Nanobody variants against a DUF3168 domain-containing protein from Hyphomicrobiales

Target sequence, possibly one domain of the full protein: MIAALELQAAVVAHLLADADLAALVGDRIHDSAPRAAAFPSVTFGETGQADWSSDNEAGGEVRLSLHVWSRGVGKREAWTVIGHLMRLLHDAPLSLEAHALVLLRVTFAEVRLDPDGLTEHGVVRVAALVED

Starting nanobody (VHH): EVQLVESGGGLVQPGGSLRLSCAASGFRFKYADMSWVRQAPGKGLEWIGRISYSGTTKYNPSLKSLVTISRDNSKNTLYLQMNSLRAEDTATYYCATGGSSRSIDRMDYWGQGTTVTVSS

Computed backbone of the complex, before any changes:
Amino acid sequence: MIAALELQAAVVAHLLADADLAALVGDRIHDSAPRAAAFPSVTFGETGQADWSSDNEAGGEVRLSLHVWSRGVGKREAWTVIGHLMRLLHDAPLSLEAHALVLLRVTFAEVRLDPDGLTEHGVVRVAALVED
Amino acid sequence: EVQLVESGGGLVQPGGSLRLSCAASGFRFKYADMSWVRQAPGKGLEWIGRISYSGTTKYNPSLKSLVTISRDNSKNTLYLQMNSLRAEDTATYYCATGGSSRSIDRMDYWGQGTTVTVSS
Repeated sequence: MIAALELQAAVVAHLLADADLAALVGDRIHDSAPRAAAFPSVTFGETGQADWSSDNEAGGEVRLSLHVWSRGVGKREAWTVIGHLMRLLHDAPLSLEAHALVLLRVTFAEVRLDPDGLTEHGVVRVAALVED
Repeated sequence: EVQLVESGGGLVQPGGSLRLSCAASGFRFKYADMSWVRQAPGKGLEWIGRISYSGTTKYNPSLKSLVTISRDNSKNTLYLQMNSLRAEDTATYYCATGGSSRSIDRMDYWGQGTTVTVSS
């Protein structure tokens, strides 16, 4: 168990280690829905894992979604946080305990104003290939 | 700002032991993976090993029996214990963080290094 959980833990630690991201979000990197009223913050959304294996190797693809929550003026704050996430996660050589990380890539990013008219909602999608 | 400062280098006789320290500041050390790298005179950089934020170590296979990497998160300090030193271990030793433990081009932050000389 479970490449997805191990990858998420490594991502959380990697993000928390970065001083520039911490200056914006502090410790507000959560594994579920946003905590009350603290902006900007990052939460993890959907996580998917697809296994692939060969006779001599076991491996899988892990997909993670990260969500940025911002109530700055306009979309600048959300995109600034996303910029740090992209810098920190694309091709990052994260250490996993039970798996080898082969590839980590940011595959998608966007910002939309939420229906509440107040919250800018960023989405970053990340794909990883892992081997046992 | 991110700073890494190595210490503990010096002259040591063949067969001796030495423990190097790396004092870290300007980032959340306890969440960071840390690496040791060395450069012998006239040679390229050689990766020694890495310790993850959770304490798991990986070593260069050619050095594995000679070195132990550890960390003390309460003191923001990384350590390299070296035993059974030989003349070929004479080098400048660096700690590094912020990238691949195996890709020297991806480590963003480096210390100035501490020099170890193994000589009779």

The site covered a helical patch around target A13, L16 and A17, a loop carrying D27, and the loop and strand region around P93, S95 and E97. At the start, binder R28, Y31 and Y53 met the helix side, while D33, R50, S54, T56 and S100 met the P93 to E97 loop. Numbering is sequential along each chain and follows no antibody scheme. All structures and outcomes were computed rather than measured, so they may be mistaken.

The first variant combined F27->Y in CDR1 with Y53->H in CDR2. F27 had grazed target A17, and Y53 had rested against target A10 and A13. The pair scored above the start and became the working design. Y27 brushed target A17 and A19, H53 kept the A13 contact, and the pose shifted. Binder R28 gained a backbone hydrogen bond with target A17 and packing against A17 and A22, while binder Y31, D33 and S54 gave up interactions. The closer seating of R28 may explain the gain, though neither mutation can be credited alone.

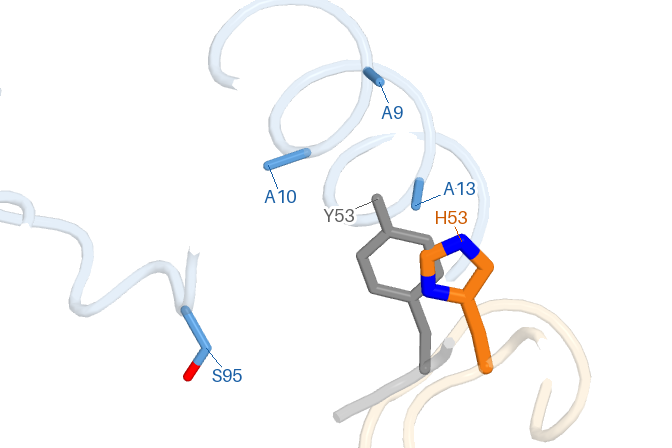
Y53->H near target A9, A10, A13 and S95, with the old side chain gray, the new one orange and target residues blue. Each close-up shows one of several predicted models, with close polar atoms joined by dashes; a bond that most other predictions lack is treated as absent in the text.

Next came R28->M with R50->W. R28 had formed a salt bridge with target D27, hydrogen bonded to the backbone of L16, A17 and G26, and lain against A17 and A22. R50 had paired with target E97. The predicted loss was large, and no reliable pose emerged. Removing the partners of acidic residues on both sides of the site was the likely cause.

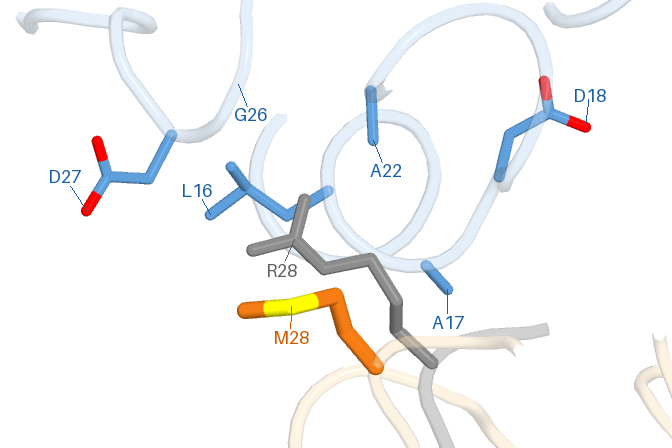
R28->M with target L16, A17, A22, G26 and D27.

S100->L changed a CDR3 serine that only skimmed target S95. This variant scored far below the working design and could not be placed with confidence. A branched hydrophobic side chain may have been too bulky so near the target loop.

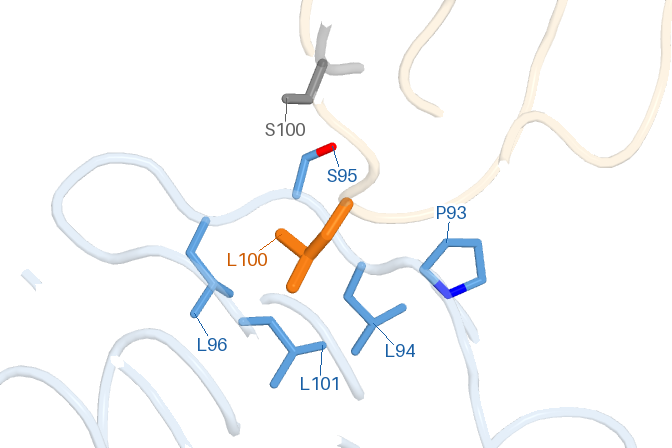
S100->L laid onto the earlier pose, beside target P93 to L96 and L101.

Y27->E replaced the ring that brushed target A17 and A19. It was predicted to impair binding. E27 made no lasting contact, and neighboring R28 lost its backbone bond to target A17 and its packing against A22. Binder R106 also let go of target D91, although S100 gained contact with target P93. The ring may have helped position CDR1 despite touching the target so lightly.

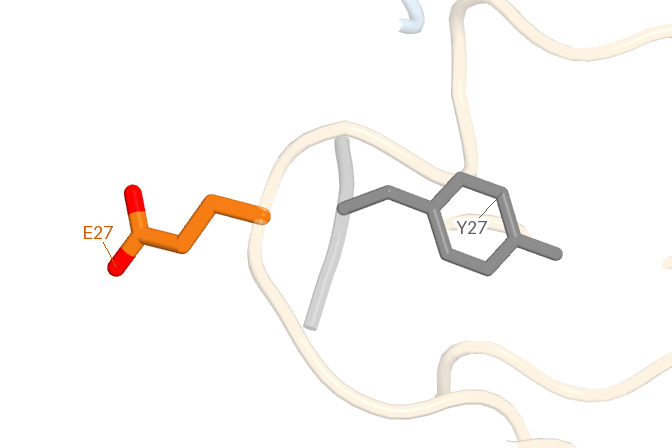
Y27->E with the old binder laid onto the new pose and no target residue close enough to draw.

D33->M was paired with R106->V. D33 had been in slight contact with target S95, while R106 had hydrogen bonded to the backbone of target D91 and leaned on P93. The result was a large predicted loss, with no dependable pose. Both mutations swapped a charged group for a hydrophobic one, so lost polar interactions were a plausible cause, but their effects could not be separated.

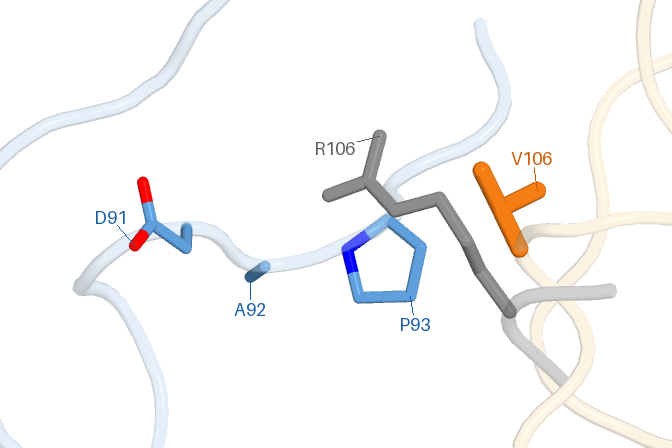
R106->V with target D91, A92 and P93.

D33->T altered only the aspartate that grazed target S95. It scored far below the working design. T33 had no stable contact, and binder R50 lost its salt bridge to target E97, although binder R102 picked up target A100. The aspartate may have mattered mainly within the nanobody, where its negative charge could orient R50.

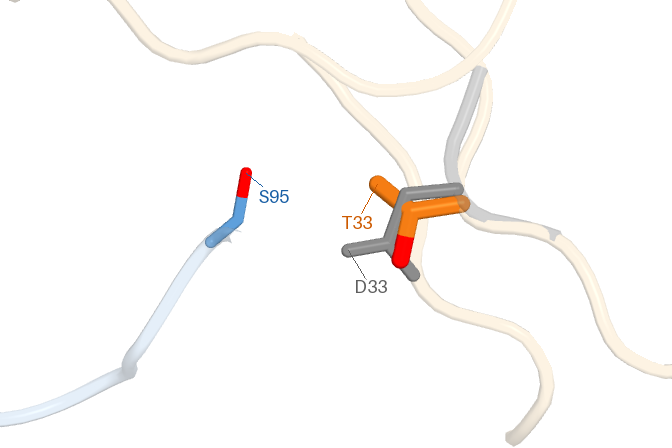
D33->T beside target S95.

Another variant combined H53->Y and M107->P. H53 had sat against target A13, and M107 had made no regular contact. Together they were predicted to impair binding. Y53 still met target A13 and P107 stayed off the target. Binder D108 gained packing against target P93, but R106 lost its bond to target D91. Proline may have constrained the backbone next to R106, though the restored tyrosine could also have contributed.

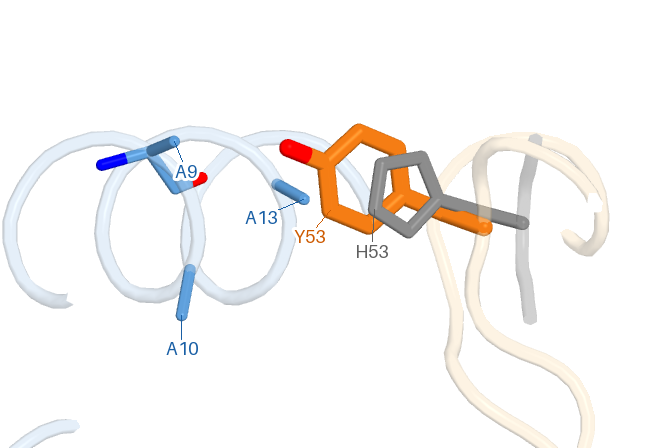
H53->Y with target A9, A10 and A13.

Y27->R put a positive charge where the tyrosine lightly touched target A17 and A19. A large predicted loss followed, and the pose was uncertain. Since glutamate had also fared poorly, this position seemed to suit an aromatic ring better than a charge of either sign.

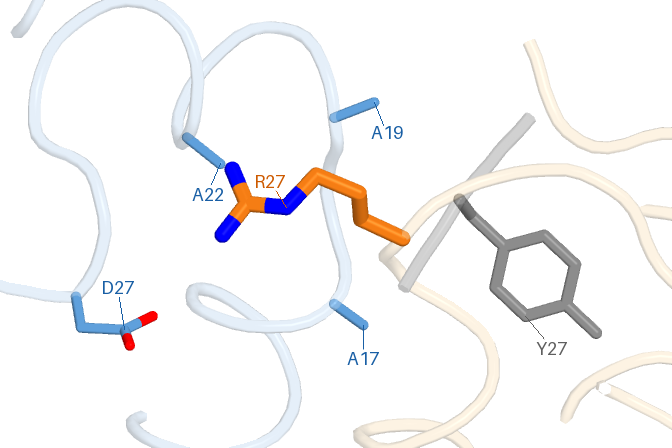
Y27->R laid onto the earlier pose, near target A17, A19, A22 and D27.

S101->E changed a CDR3 residue with no persistent target contact. It was predicted to improve binding and joined the working design. E101 made no steady contact either, but adjacent R102 now lay against target A100. The glutamate may have favored a useful loop shape, although the contacts alone did not settle the reason.

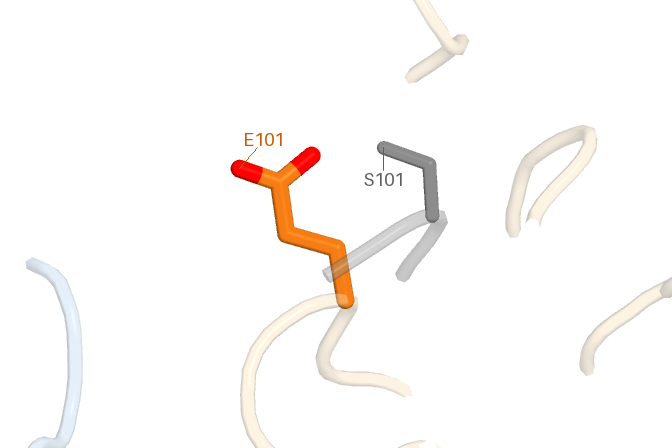
S101->E, with no target residue near enough to be shown.

T97->M and S100->M were then introduced together. T97 had grazed target P93, and S100 had skimmed target P93, L94 and S95. The variant scored below the working design. M97 had no lasting contact, while M100 pressed against target P93 and S95. Binder R50 lost its packing against target S95, and K58 lost its hold on target L96 and E97. As with leucine, bulk at binder position 100 may have disturbed the fit, though T97->M could share the blame.

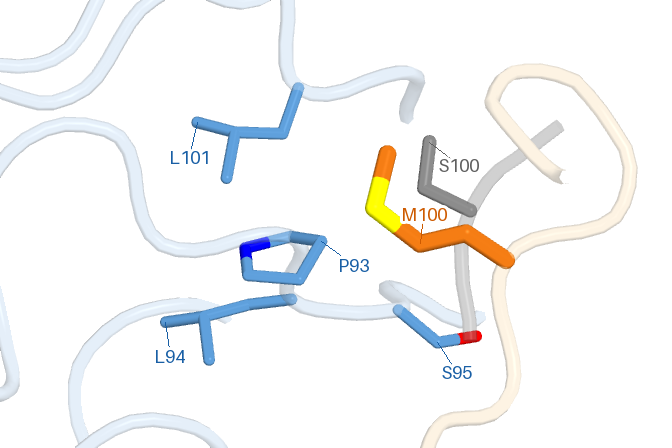
S100->M with target P93, L94, S95 and L101.

The next pair was A32->D and R50->D. A32 had just reached target A17, whereas R50 had packed against and hydrogen bonded to target S95 and formed a salt bridge with E97. Binding was predicted to be severely impaired, and no trustworthy pose was found. Reversing the charge opposite target E97 probably turned attraction into repulsion, and an acid near the alanine-rich helix may have added to the cost.

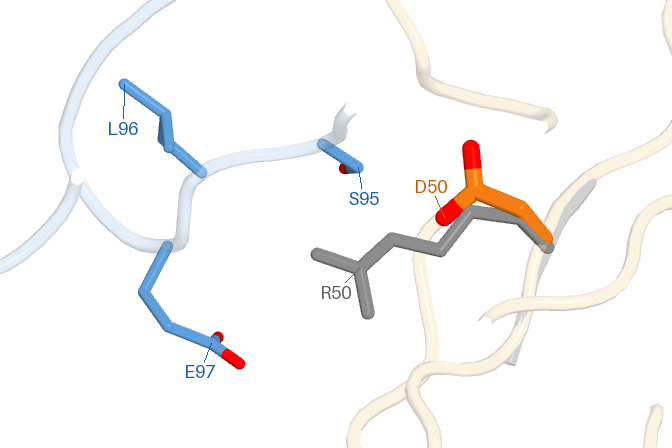
R50->D laid onto the earlier pose, with target S95, L96 and E97.

R102->S came with S103->Y. R102 had rested on target A100 and paired with E131, and S103 had packed against target P93. This gave a predicted loss. Y103 kept the P93 contact and hydrogen bonded to the backbone of target L101, but S102 found no partner, and binder R50, G99 and R106 also shed contacts. Losing the salt bridge may have outweighed anything the tyrosine offered.

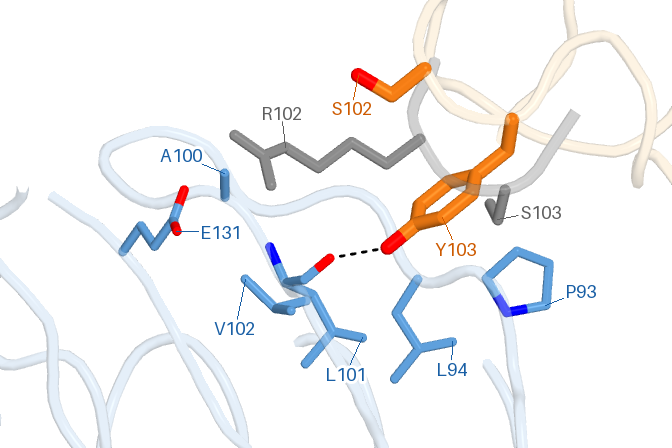
S103->Y and R102->S with target P93, L94, A100, L101, V102 and E131.

S103->F changed only the serine lying against target P93. It scored above the working design and was carried forward. F103 packed against both P93 and L101 of the target, while binder R50, K58 and G99 lost some contact with the target loop. A phenyl ring spanning a proline and a leucine probably buried enough hydrophobic surface to compensate.

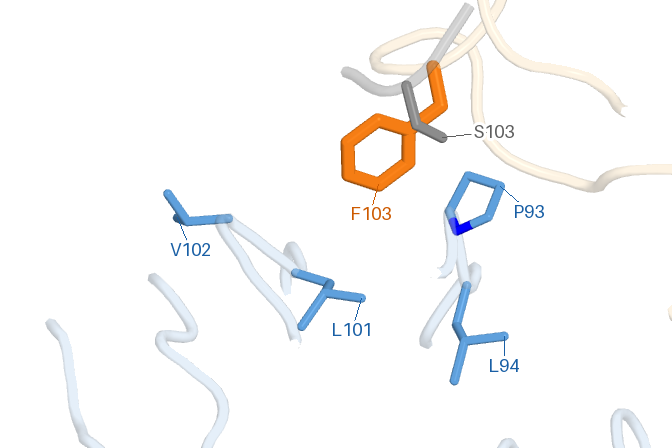
S103->F with target P93, L94, L101 and V102.

D33->T was then combined with F103->Y. D33 had lightly touched target S95, and F103 had covered target P93 and L101. The predicted loss was large. Y103 stayed on P93 but traded its L101 packing for a hydrogen bond to that residue's backbone. T33 made no steady contact, binder R50 lost its bonds to target S95 and E97, and binder T56 came off E97. D33->T had been costly alone and could account for this, leaving the hydroxyl's effect unclear.

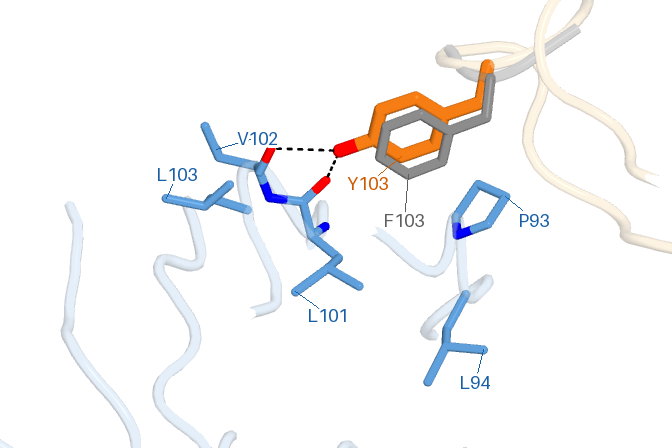
F103->Y with target P93, L94, L101, V102 and L103.

R102->N replaced an arginine that hydrogen bonded to the backbone of target L101 and formed a salt bridge with E131. The mutation was predicted to impair binding. N102 only brushed target A100 and L101, and binder R106 lost its bond to target D91. Binder T56 and K58 gained contacts with target E97, as did F103 with target V102, apparently without making up the difference. Like serine, asparagine probably lacked the reach and charge to engage target E131.

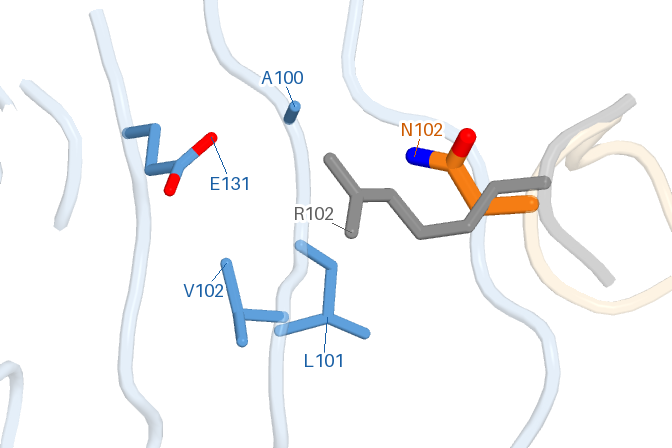
R102->N with target A100, L101, V102 and E131.

T56->Y and S100->H changed residues that lay against target E97 and S95, respectively. The pair scored far below the working design. Y56 still met E97, and H100 made a backbone hydrogen bond with S95. Binder R50, however, exchanged its polar bonds to those residues for simple packing against S95, and R106 released target D91. Either ring may have crowded the loop that R50 gripped.

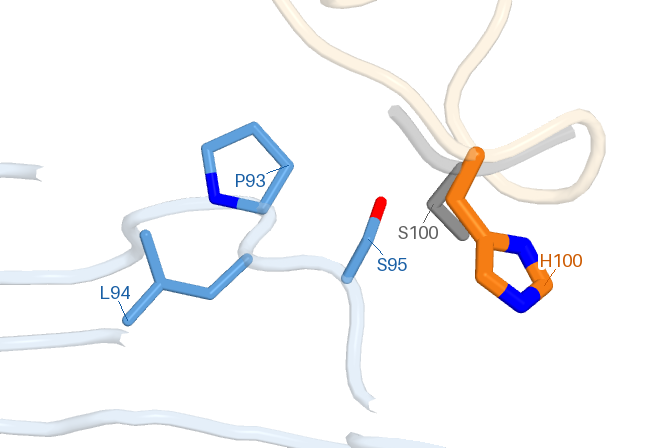
S100->H with target P93, L94 and S95.

D33->T was also made alone in this background, where D33 still grazed target S95. It brought a large predicted loss. T33 had no lasting contact, and binder R50 packed against target S95 but lost its bonds to S95 and E97. Binder S100 also came off S95, while R28 gained a bond to the backbone of target G26. The salt bridge from R50 had disappeared in every variant carrying T33, which supported an indirect role for the aspartate.

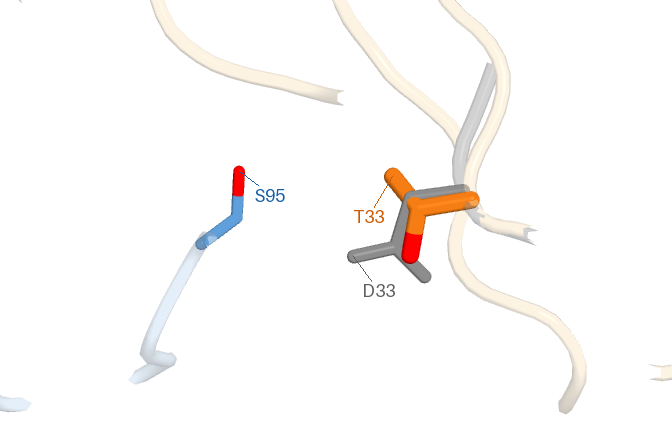
D33->T shown with target S95.

The best design overall carried F27->Y, Y53->H, S101->E and S103->F. It scored far above the start, and its interface was predicted with confidence.

Final nanobody: EVQLVESGGGLVQPGGSLRLSCAASGYRFKYADMSWVRQAPGKGLEWIGRISHSGTTKYNPSLKSLVTISRDNSKNTLYLQMNSLRAEDTATYYCATGGSERFIDRMDYWGQGTTVTVSS

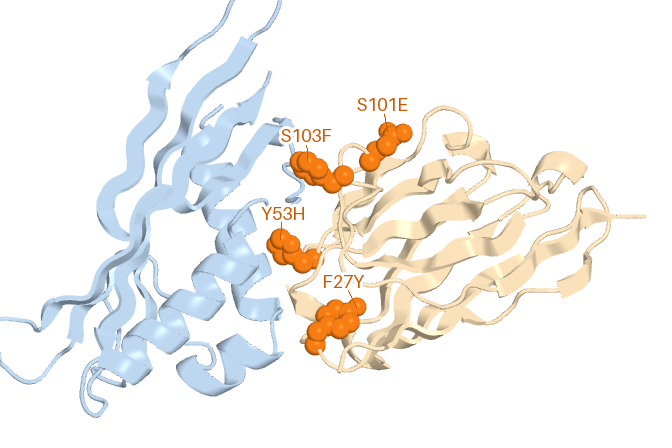
The whole final complex, with the target pale blue, the binder pale orange and side chains that differ from the start as orange spheres.

For this target, the predictions favored arginines facing its acidic residues: binder R28 at target D27, R50 at target E97 and S95, and R102 at target E131. Binder K58 and R106 added hydrogen bonds to the target backbone, at L96 and E97 and at D91 respectively. Rings suited the hydrophobic patches, with binder Y31 on target L16 and A17, H53 on target A13, and F103 across target P93 and L101.

In the binder's supporting positions, the predictions favored an aromatic residue at 27, aspartate at 33, a small serine at 100 and glutamate at 101. They disfavored a charge at 27, bulk at 100, shortening the interface arginines, and changes that pulled binder R50 away from target E97, even at positions that hardly touched the target themselves.